Engineer: The target is the PH domain of human Pleckstrin homology domain-containing family F member 2: VLIGEGVLTKLCRKKPKARQFFLFNDILVYGNIVIQKKKYNKQHIIPLENVTIDSIKDEGDLRNGWLIKTPTKSFAVYAATATEKSEWMNHINKCVT

The starting design is an 87-residue minibinder: PSPEARRFPSTYRFLLRLHRRGRRVFRREGRRVSASVRRQARRYLRRARRAARRNFSVLFMNALNLILLFRDNGLNLGFHFWRAAAQ

A model of the two together, with the target as the first chain:
Amino acid sequence: VLIGEGVLTKLCRKKPKARQFFLFNDILVYGNIVIQKKKYNKQHIIPLENVTIDSIKDEGDLRNGWLIKTPTKSFAVYAATATEKSEWMNHINKCVT
Amino acid sequence: PSPEARRFPSTYRFLLRLHRRGRRVFRREGRRVSASVRRQARRYLRRARRAARRNFSVLFMNALNLILLFRDNGLNLGFHFWRAAAQ
């Protein structure tokens, strides 16, 4: 079941990049937005089994972030506002418990 | 079904429902959008039909693109989900 969707800034090798995220009850998915054609590609599927999240302190220009920890990799994402961060983390936490 | 469909059965069933509703909405309301948008929707729906039992990743990618395409062109799929603010 689809829970929600939105755009987050994902930190890729210390370079922030916008990614489209989709949250399902059992997976988190993200991929590229091809703005000119409005296509979603380069999909990454993350099973929510054994996923945890932790808040990240605001530091300089990197604000409203949290860490997504998975068994294979971990990465930081950043929301545009503190409210959006709280909403994302709340929804994700409901799926991982 | 593919191994991923068996691992994520709730999402797999949702993706099937989404494409079924997408075909229904497209038949009913597709004339309200441009020919280019209709061509793109037909492509996604055809690919999804071909992928349904054999390729979870393709089915999933088509579903996400269909959601975005319908959202951007005012076609209502009728699913209720949270939308983060676009800022």

Where do they meet?

Analyst: The binder's fourth helix lies across target strands bearing Phe22, Phe24, Val29, Tyr40 and Ile45. Its first two helices reach target Leu2, Asp26 and Pro47, while its tail loop pairs with the backbone of target Ile3 and Glu5. All structures and effects discussed here are a structural model's predictions, plausible but unconfirmed by measurement.

Engineer: What does M61H do in the binder's fourth helix?

Analyst: It is predicted to be harmless, but brings no gain, so the start remains the running best. Methionine rests against target Tyr40, Asn41 and Gln43, with a backbone hydrogen bond to Gln43. Histidine retains only the packing against Gln43, suggesting that the other contacts are dispensable here.

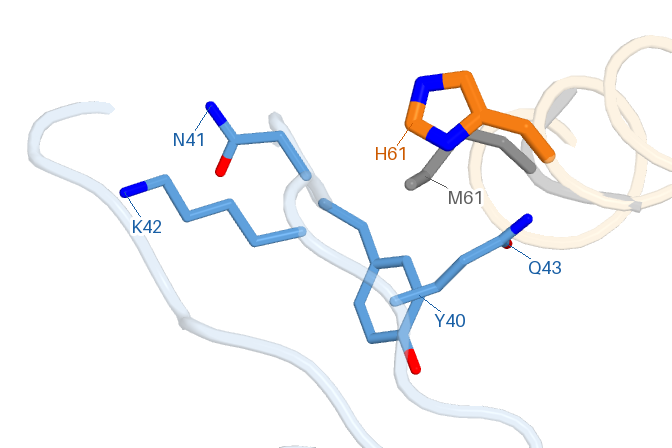
M61H beside target Tyr40, Asn41 and Gln43, with the old side chain gray, the new one orange and target residues blue. Each close-up shows one of several predicted models, with close polar atoms joined by dashes; the text counts only contacts that most of the models share.

Engineer: And L64F/R71F, further along that helix?

Analyst: The modelled interface deteriorates. Binder Phe64 keeps leucine's contacts with target Phe22, Phe24 and Tyr40 but loses Val29. At binder position 71, a salt bridge to target Glu5 gives way to an uncharged ring with no stable partner. Either replacement could be responsible.

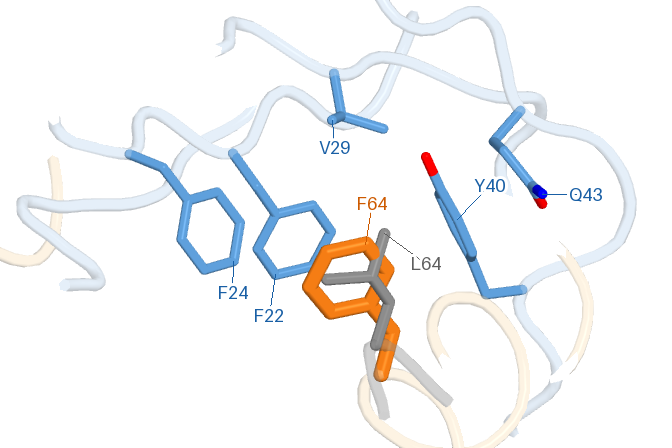
L64F among target Phe22, Phe24, Val29 and Tyr40.

Engineer: How does F81Y fare in the tail?

Analyst: It ranks far better and becomes the running best. Both rings lie against target Leu2, Gly4 and Glu5, so the contacts do not explain the gain. The added hydroxyl may suit a partly exposed strand edge, but that is an inference.

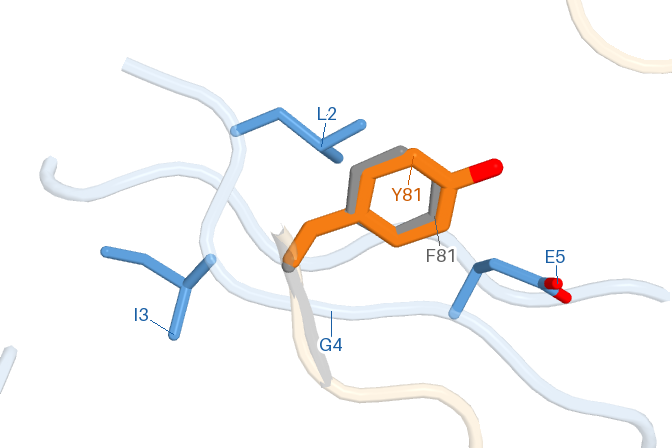
F81Y against target Leu2, Gly4 and Glu5.

Engineer: What about W82L next door?

Analyst: The modelled interaction gets much weaker. Leucine preserves the backbone hydrogen bonds to target Ile3 and Glu5 and still meets His91, but gives up tryptophan's packing against Gly4, Glu87 and Trp88. The broad indole ring probably fills the space between the target's strand and helix as leucine cannot.

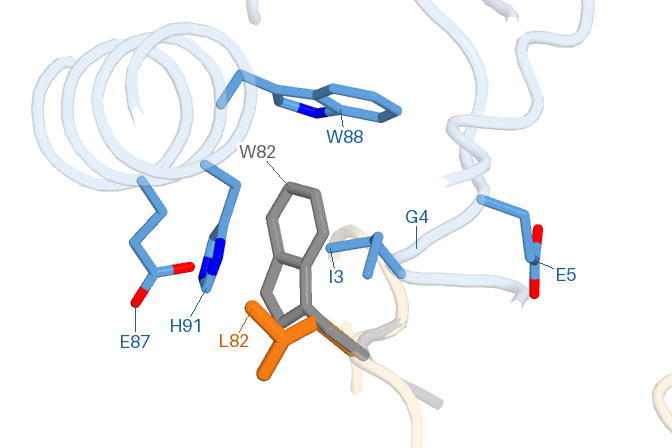
W82L with target Gly4, Glu87, Trp88 and His91.

Engineer: Suppose S57A/Y81L changes the fourth helix and tail together.

Analyst: That design is strongly disfavored by the calculation. Binder Ala57 loses serine's hydrogen bonds to target Gln43. Binder Leu81 reaches only target Leu2, whereas tyrosine also covers Gly4 and Glu5. A flat ring may lie better over glycine, though the two effects cannot be separated.

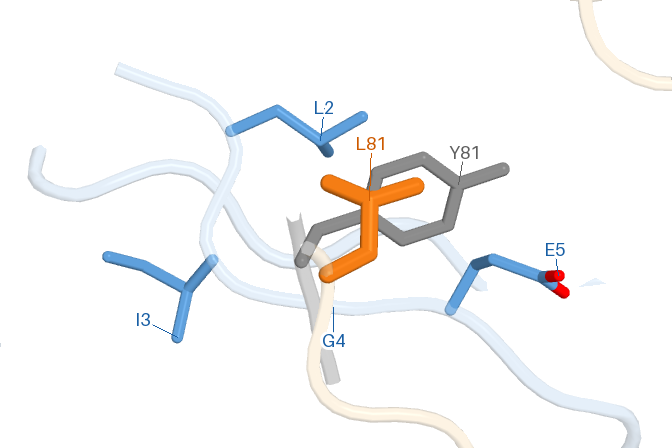
Y81L beside target Leu2, Gly4 and Glu5.

Engineer: What happens with L68Y/A85E?

Analyst: It ranks worse than the running best. In the binder's fourth helix, Tyr68 meets target Phe22 and Tyr40 as leucine does, and tail position 85 only grazes target Glu84 either way. Elsewhere the helix loses contacts with target Phe24, Ile27 and Ile45, perhaps because the larger ring shifts it.

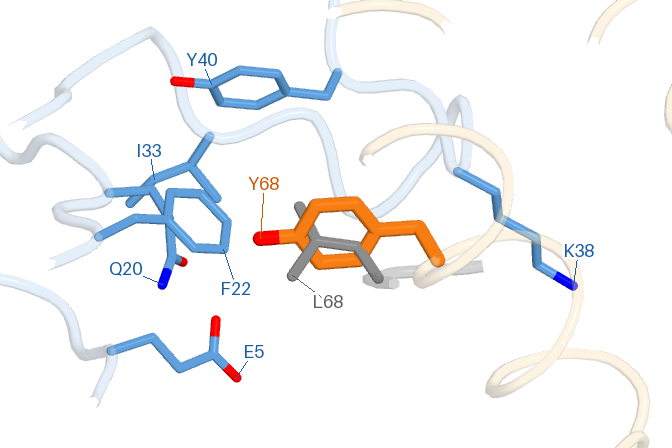
L68Y near target Gln20, Phe22 and Tyr40.

Engineer: And M61S/L64I, both in the fourth helix?

Analyst: The pair is predicted to be harmful. Binder Ser61 keeps target Tyr40 but loses Gln43, while Ile64 keeps target Phe22 and Tyr40 but loses Phe24 and Val29. Serine's shortness and isoleucine's branching near the backbone could each limit reach into this hydrophobic surface.

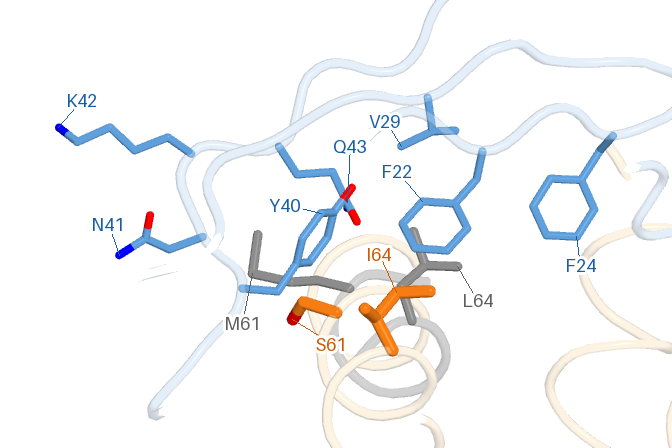
M61S/L64I with target Phe22, Phe24, Val29, Tyr40 and Gln43.

Engineer: R7W/R83G replaces arginines in the first helix and the tail. What follows?

Analyst: The modelled interface deteriorates sharply. Binder Arg7 leans on target Pro47 and forms a salt bridge with Glu49, whereas tryptophan finds no lasting contact. Binder Gly83 gives up a salt bridge to target Glu5. Lost charge pairing is a plausible cause, as is a more flexible tail.

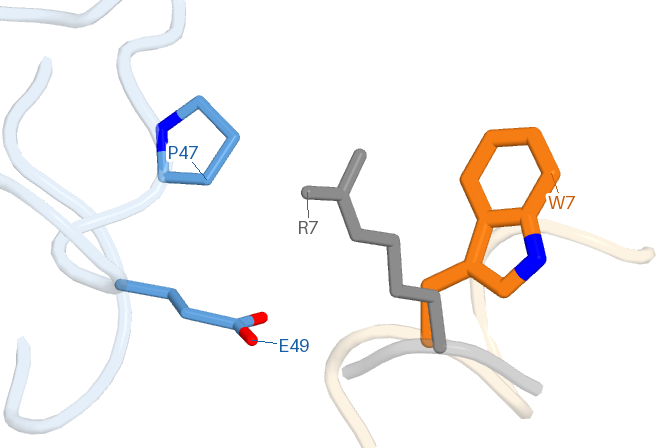
R7W near target Pro47 and Glu49.

Engineer: How does L64F/D72E compare?

Analyst: It ranks worse. Binder Phe64 now meets only target Phe22, losing Phe24, Val29 and Tyr40. Position 72, later in the same binder helix, stays at the margin with either acid. Suspicion falls on the phenylalanine, although neither design containing it isolates its effect.

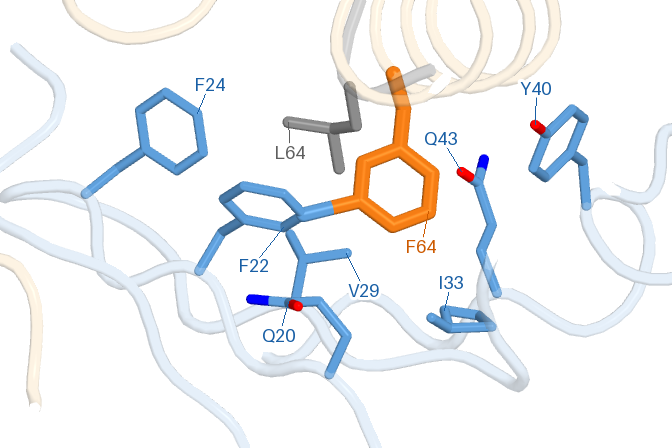
L64F with target Phe22, Phe24, Val29 and Tyr40.

Engineer: What comes of F14I/I67L?

Analyst: The modelled interaction gets weaker. Phe14, in the binder's second helix, spans target Val1, Leu2 and Phe24, while the smaller isoleucine reaches only Val1. Binder position 67 merely brushes target Leu2 and Phe22 before and after, making the lost ring the likelier cause.

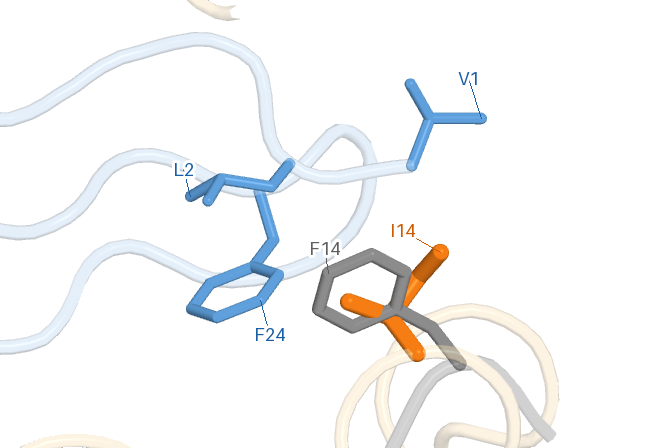
F14I beside target Val1, Leu2 and Phe24.

Engineer: And L68F by itself?

Analyst: The calculation disfavors it. The ring keeps target Phe22 but trades Tyr40 for Gln20, and nearby binder Leu64 loses target Phe24. As with tyrosine at this position, extra bulk may disturb the way the helix sits.

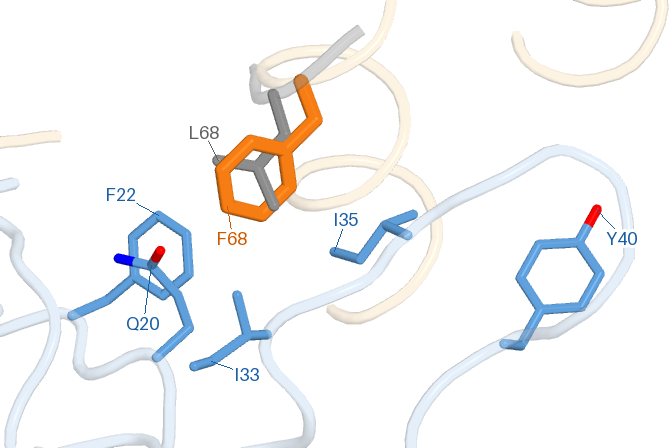
L68F among target Gln20, Phe22 and Tyr40.

Engineer: What does Y44F do in the third helix?

Analyst: The ranking is essentially unchanged, and the running best still carries only F81Y. Tyrosine just skims target Lys39, and phenylalanine has no persistent contact, so the hydroxyl seems to contribute little.

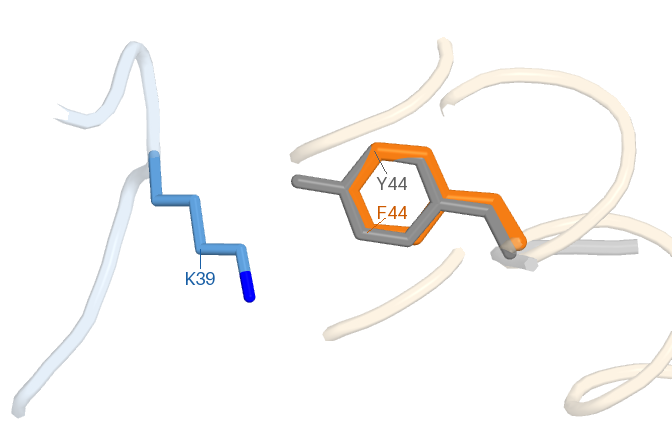
Y44F near target Lys39.

Engineer: How about Y81H/W82L in the tail?

Analyst: This design ranks far worse. Binder His81 retains target Glu5 but loses Leu2 and Gly4. Binder Leu82 still meets target Gly4, Trp88 and His91, but loses Glu87 and the backbone pairing with Ile3 and Glu5. The larger rings may hold the tail in register, though W82L alone is already so costly that histidine's share is unclear.

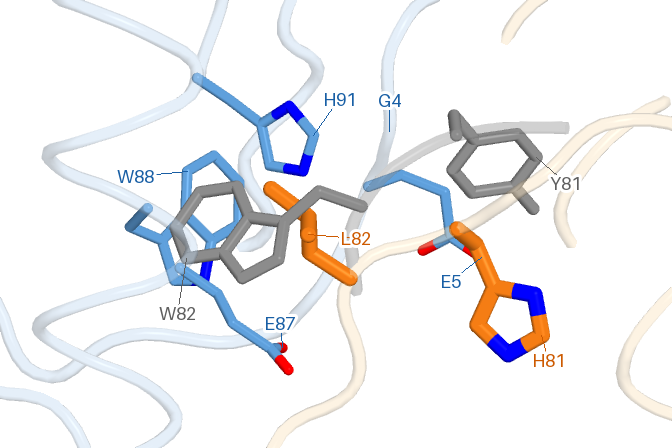
Y81H/W82L near target Gly4, Glu5, Trp88 and His91, with the old binder laid onto the new pose.

Engineer: What about S57F/F60L in the fourth helix?

Analyst: The modelled interface improves, and both replacements join F81Y in the running best. Binder Phe57 exchanges serine's hydrogen bonds to target Gln43 for packing against Ile45. Binder Leu60 keeps target Phe24, Val29 and Ile45 while releasing Ile27. Either the added hydrophobic contact or an easier fit for leucine could account for the gain.

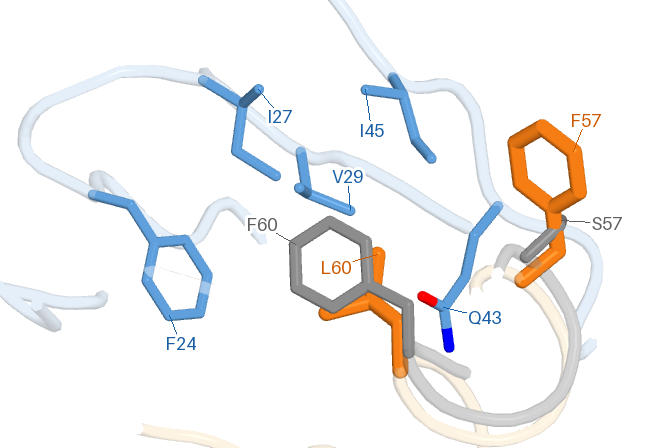
S57F/F60L with target Phe24, Ile27, Val29, Gln43 and Ile45.

Engineer: From there, what does F57S/I67L do?

Analyst: It is favored by the calculation and becomes the running best. The restored binder Ser57 leaves target Ile45 and hydrogen-bonds to Gln43 again, while binder Met61 regains target Tyr40. Binder position 67 hardly reaches target Leu2 with either side chain. The preceding gain therefore seems not to need Phe57, but neither leucine replacement is assessed alone.

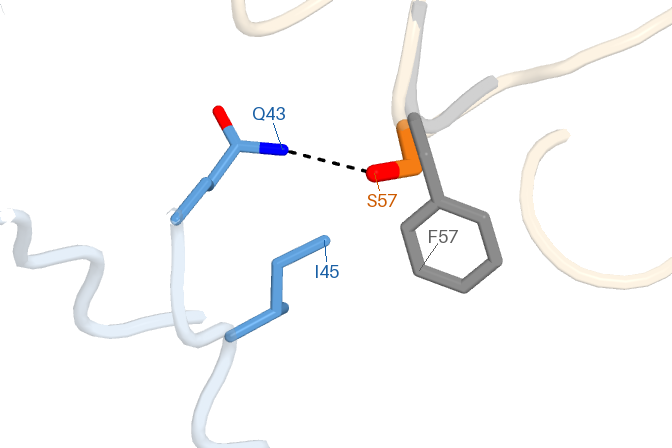
F57S beside target Gln43 and Ile45.

Engineer: And N65W/Q87L?

Analyst: Together they are predicted to be harmful. Asn65, in the binder's fourth helix, contacts target Lys39 and Tyr40 and hydrogen-bonds to the Tyr40 backbone. Tryptophan lies against target Ile35 and Tyr40 without that bond. The binder's terminal position 87 stays unengaged, so losing the small polar anchor is the more likely explanation.

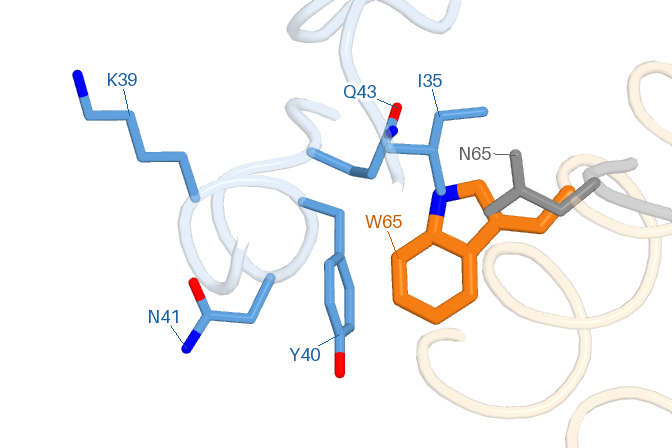
N65W near target Ile35, Lys39 and Tyr40.

Engineer: What is the effect of T11M in the second helix?

Analyst: The modelled interaction becomes far weaker. Methionine covers target Phe24 and Ile27 as threonine does, but has no hydroxyl to hydrogen-bond with Asp26. Binder Arg7, Phe8 and Phe14 also lose contacts, suggesting that the missing bond or the longer side chain unsettles this whole region.

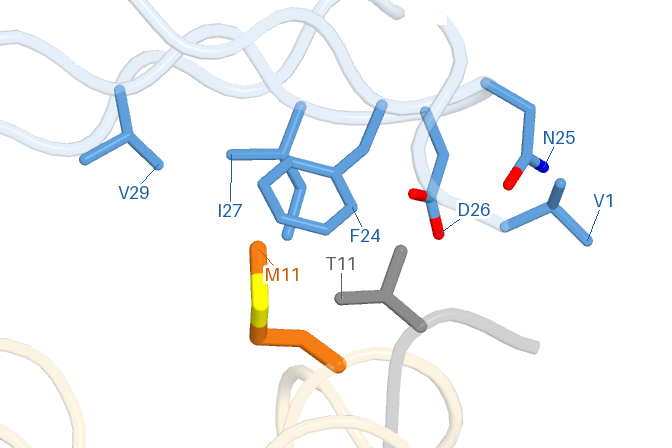
T11M with target Phe24, Asp26 and Ile27.

Engineer: How does L68D fare?

Analyst: It ranks worse. Leucine rests on target Phe22 in the running best. Aspartate instead touches and hydrogen-bonds to target Tyr40, but brings a negative charge close to Glu5. Repulsion and the lost hydrophobic contact probably outweigh the new bond.

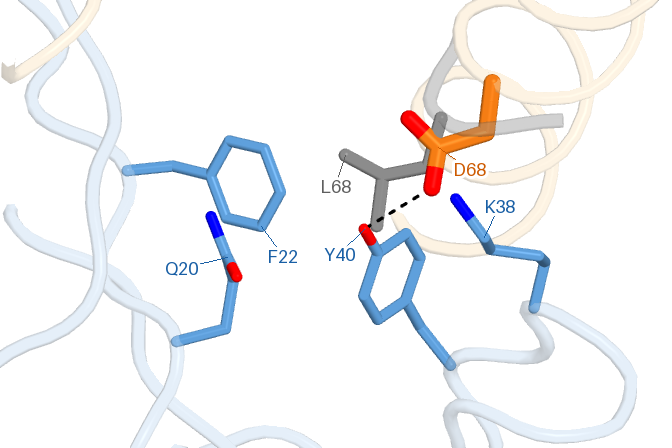
L68D near target Phe22, Lys38 and Tyr40.

Engineer: And L64Y?

Analyst: The modelled interface deteriorates. Tyrosine keeps target Phe22, adds Gln20, Val29, Tyr30 and Gln43, and hydrogen-bonds to the backbones of Gln20 and Gly31. However, it abandons target Phe24 and Tyr40, and binder Ser57 and Asn65 lose hydrogen bonding. Making room for the ring appears to cost the helix more than the new contacts return.

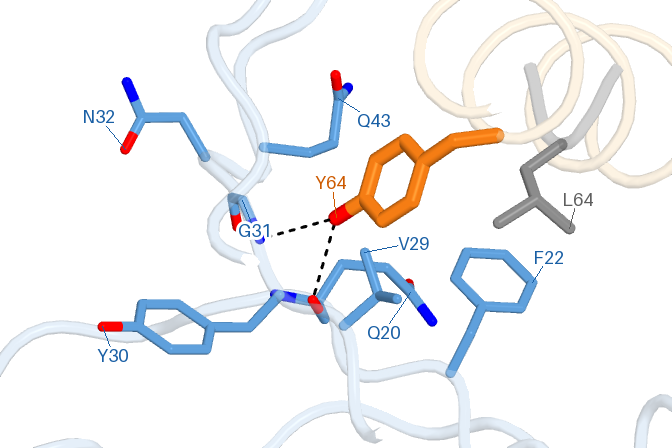
L64Y among target Gln20, Phe22, Val29, Tyr30 and Gly31.

Engineer: Which design comes out best overall?

Analyst: The one carrying F60L/I67L/F81Y, which ranks far better than the start and has a confidently predicted interface. Its sequence is: PSPEARRFPSTYRFLLRLHRRGRRVFRREGRRVSASVRRQARRYLRRARRAARRNFSVLLMNALNLLLLFRDNGLNLGFHYWRAAAQ

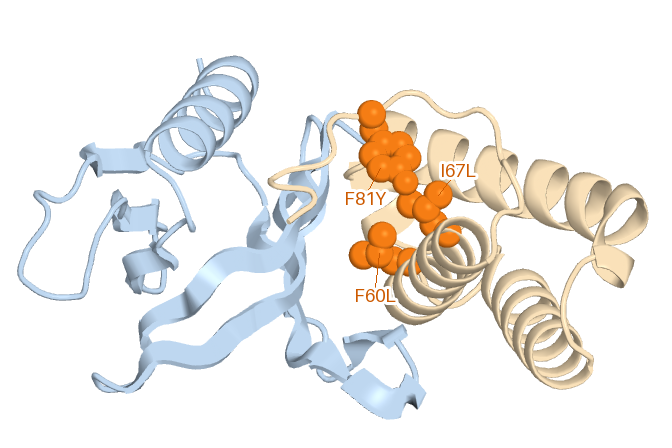
The whole final complex, with the target pale blue, the binder pale orange and the side chains changed by F60L/I67L/F81Y as orange spheres.

Engineer: So what does this target want from a binder?

Analyst: The predictions favor a tail that pairs with the target's strand edge and carries large aromatic side chains. Tyrosine at binder position 81 gives the clearest gain, and tryptophan at 82 is strongly preferred over leucine.

Along the binder's fourth helix, they favor leucines at 60, 64 and 68 over the target's hydrophobic strands, with Ser57 and Asn65 supplying hydrogen bonds to target Gln43 and Tyr40. In the binder's second helix, they favor the small, hydroxyl-bearing Thr11 beside target Asp26 and an aromatic ring at binder position 14. Binder Arg7 and Arg83 complement target Glu49 and Glu5. Support for binder positions 7, 14, 57, 60, 65 and 83 is less direct, because it comes from paired replacements.

In the binder, the predictions argue against shrinking the tail's rings, putting methionine at 11, placing aromatic bulk at 64 or 68, or setting an acid at 68 near target Glu5. They favor side chains that fit while leaving their neighbors' packing and hydrogen bonds in place.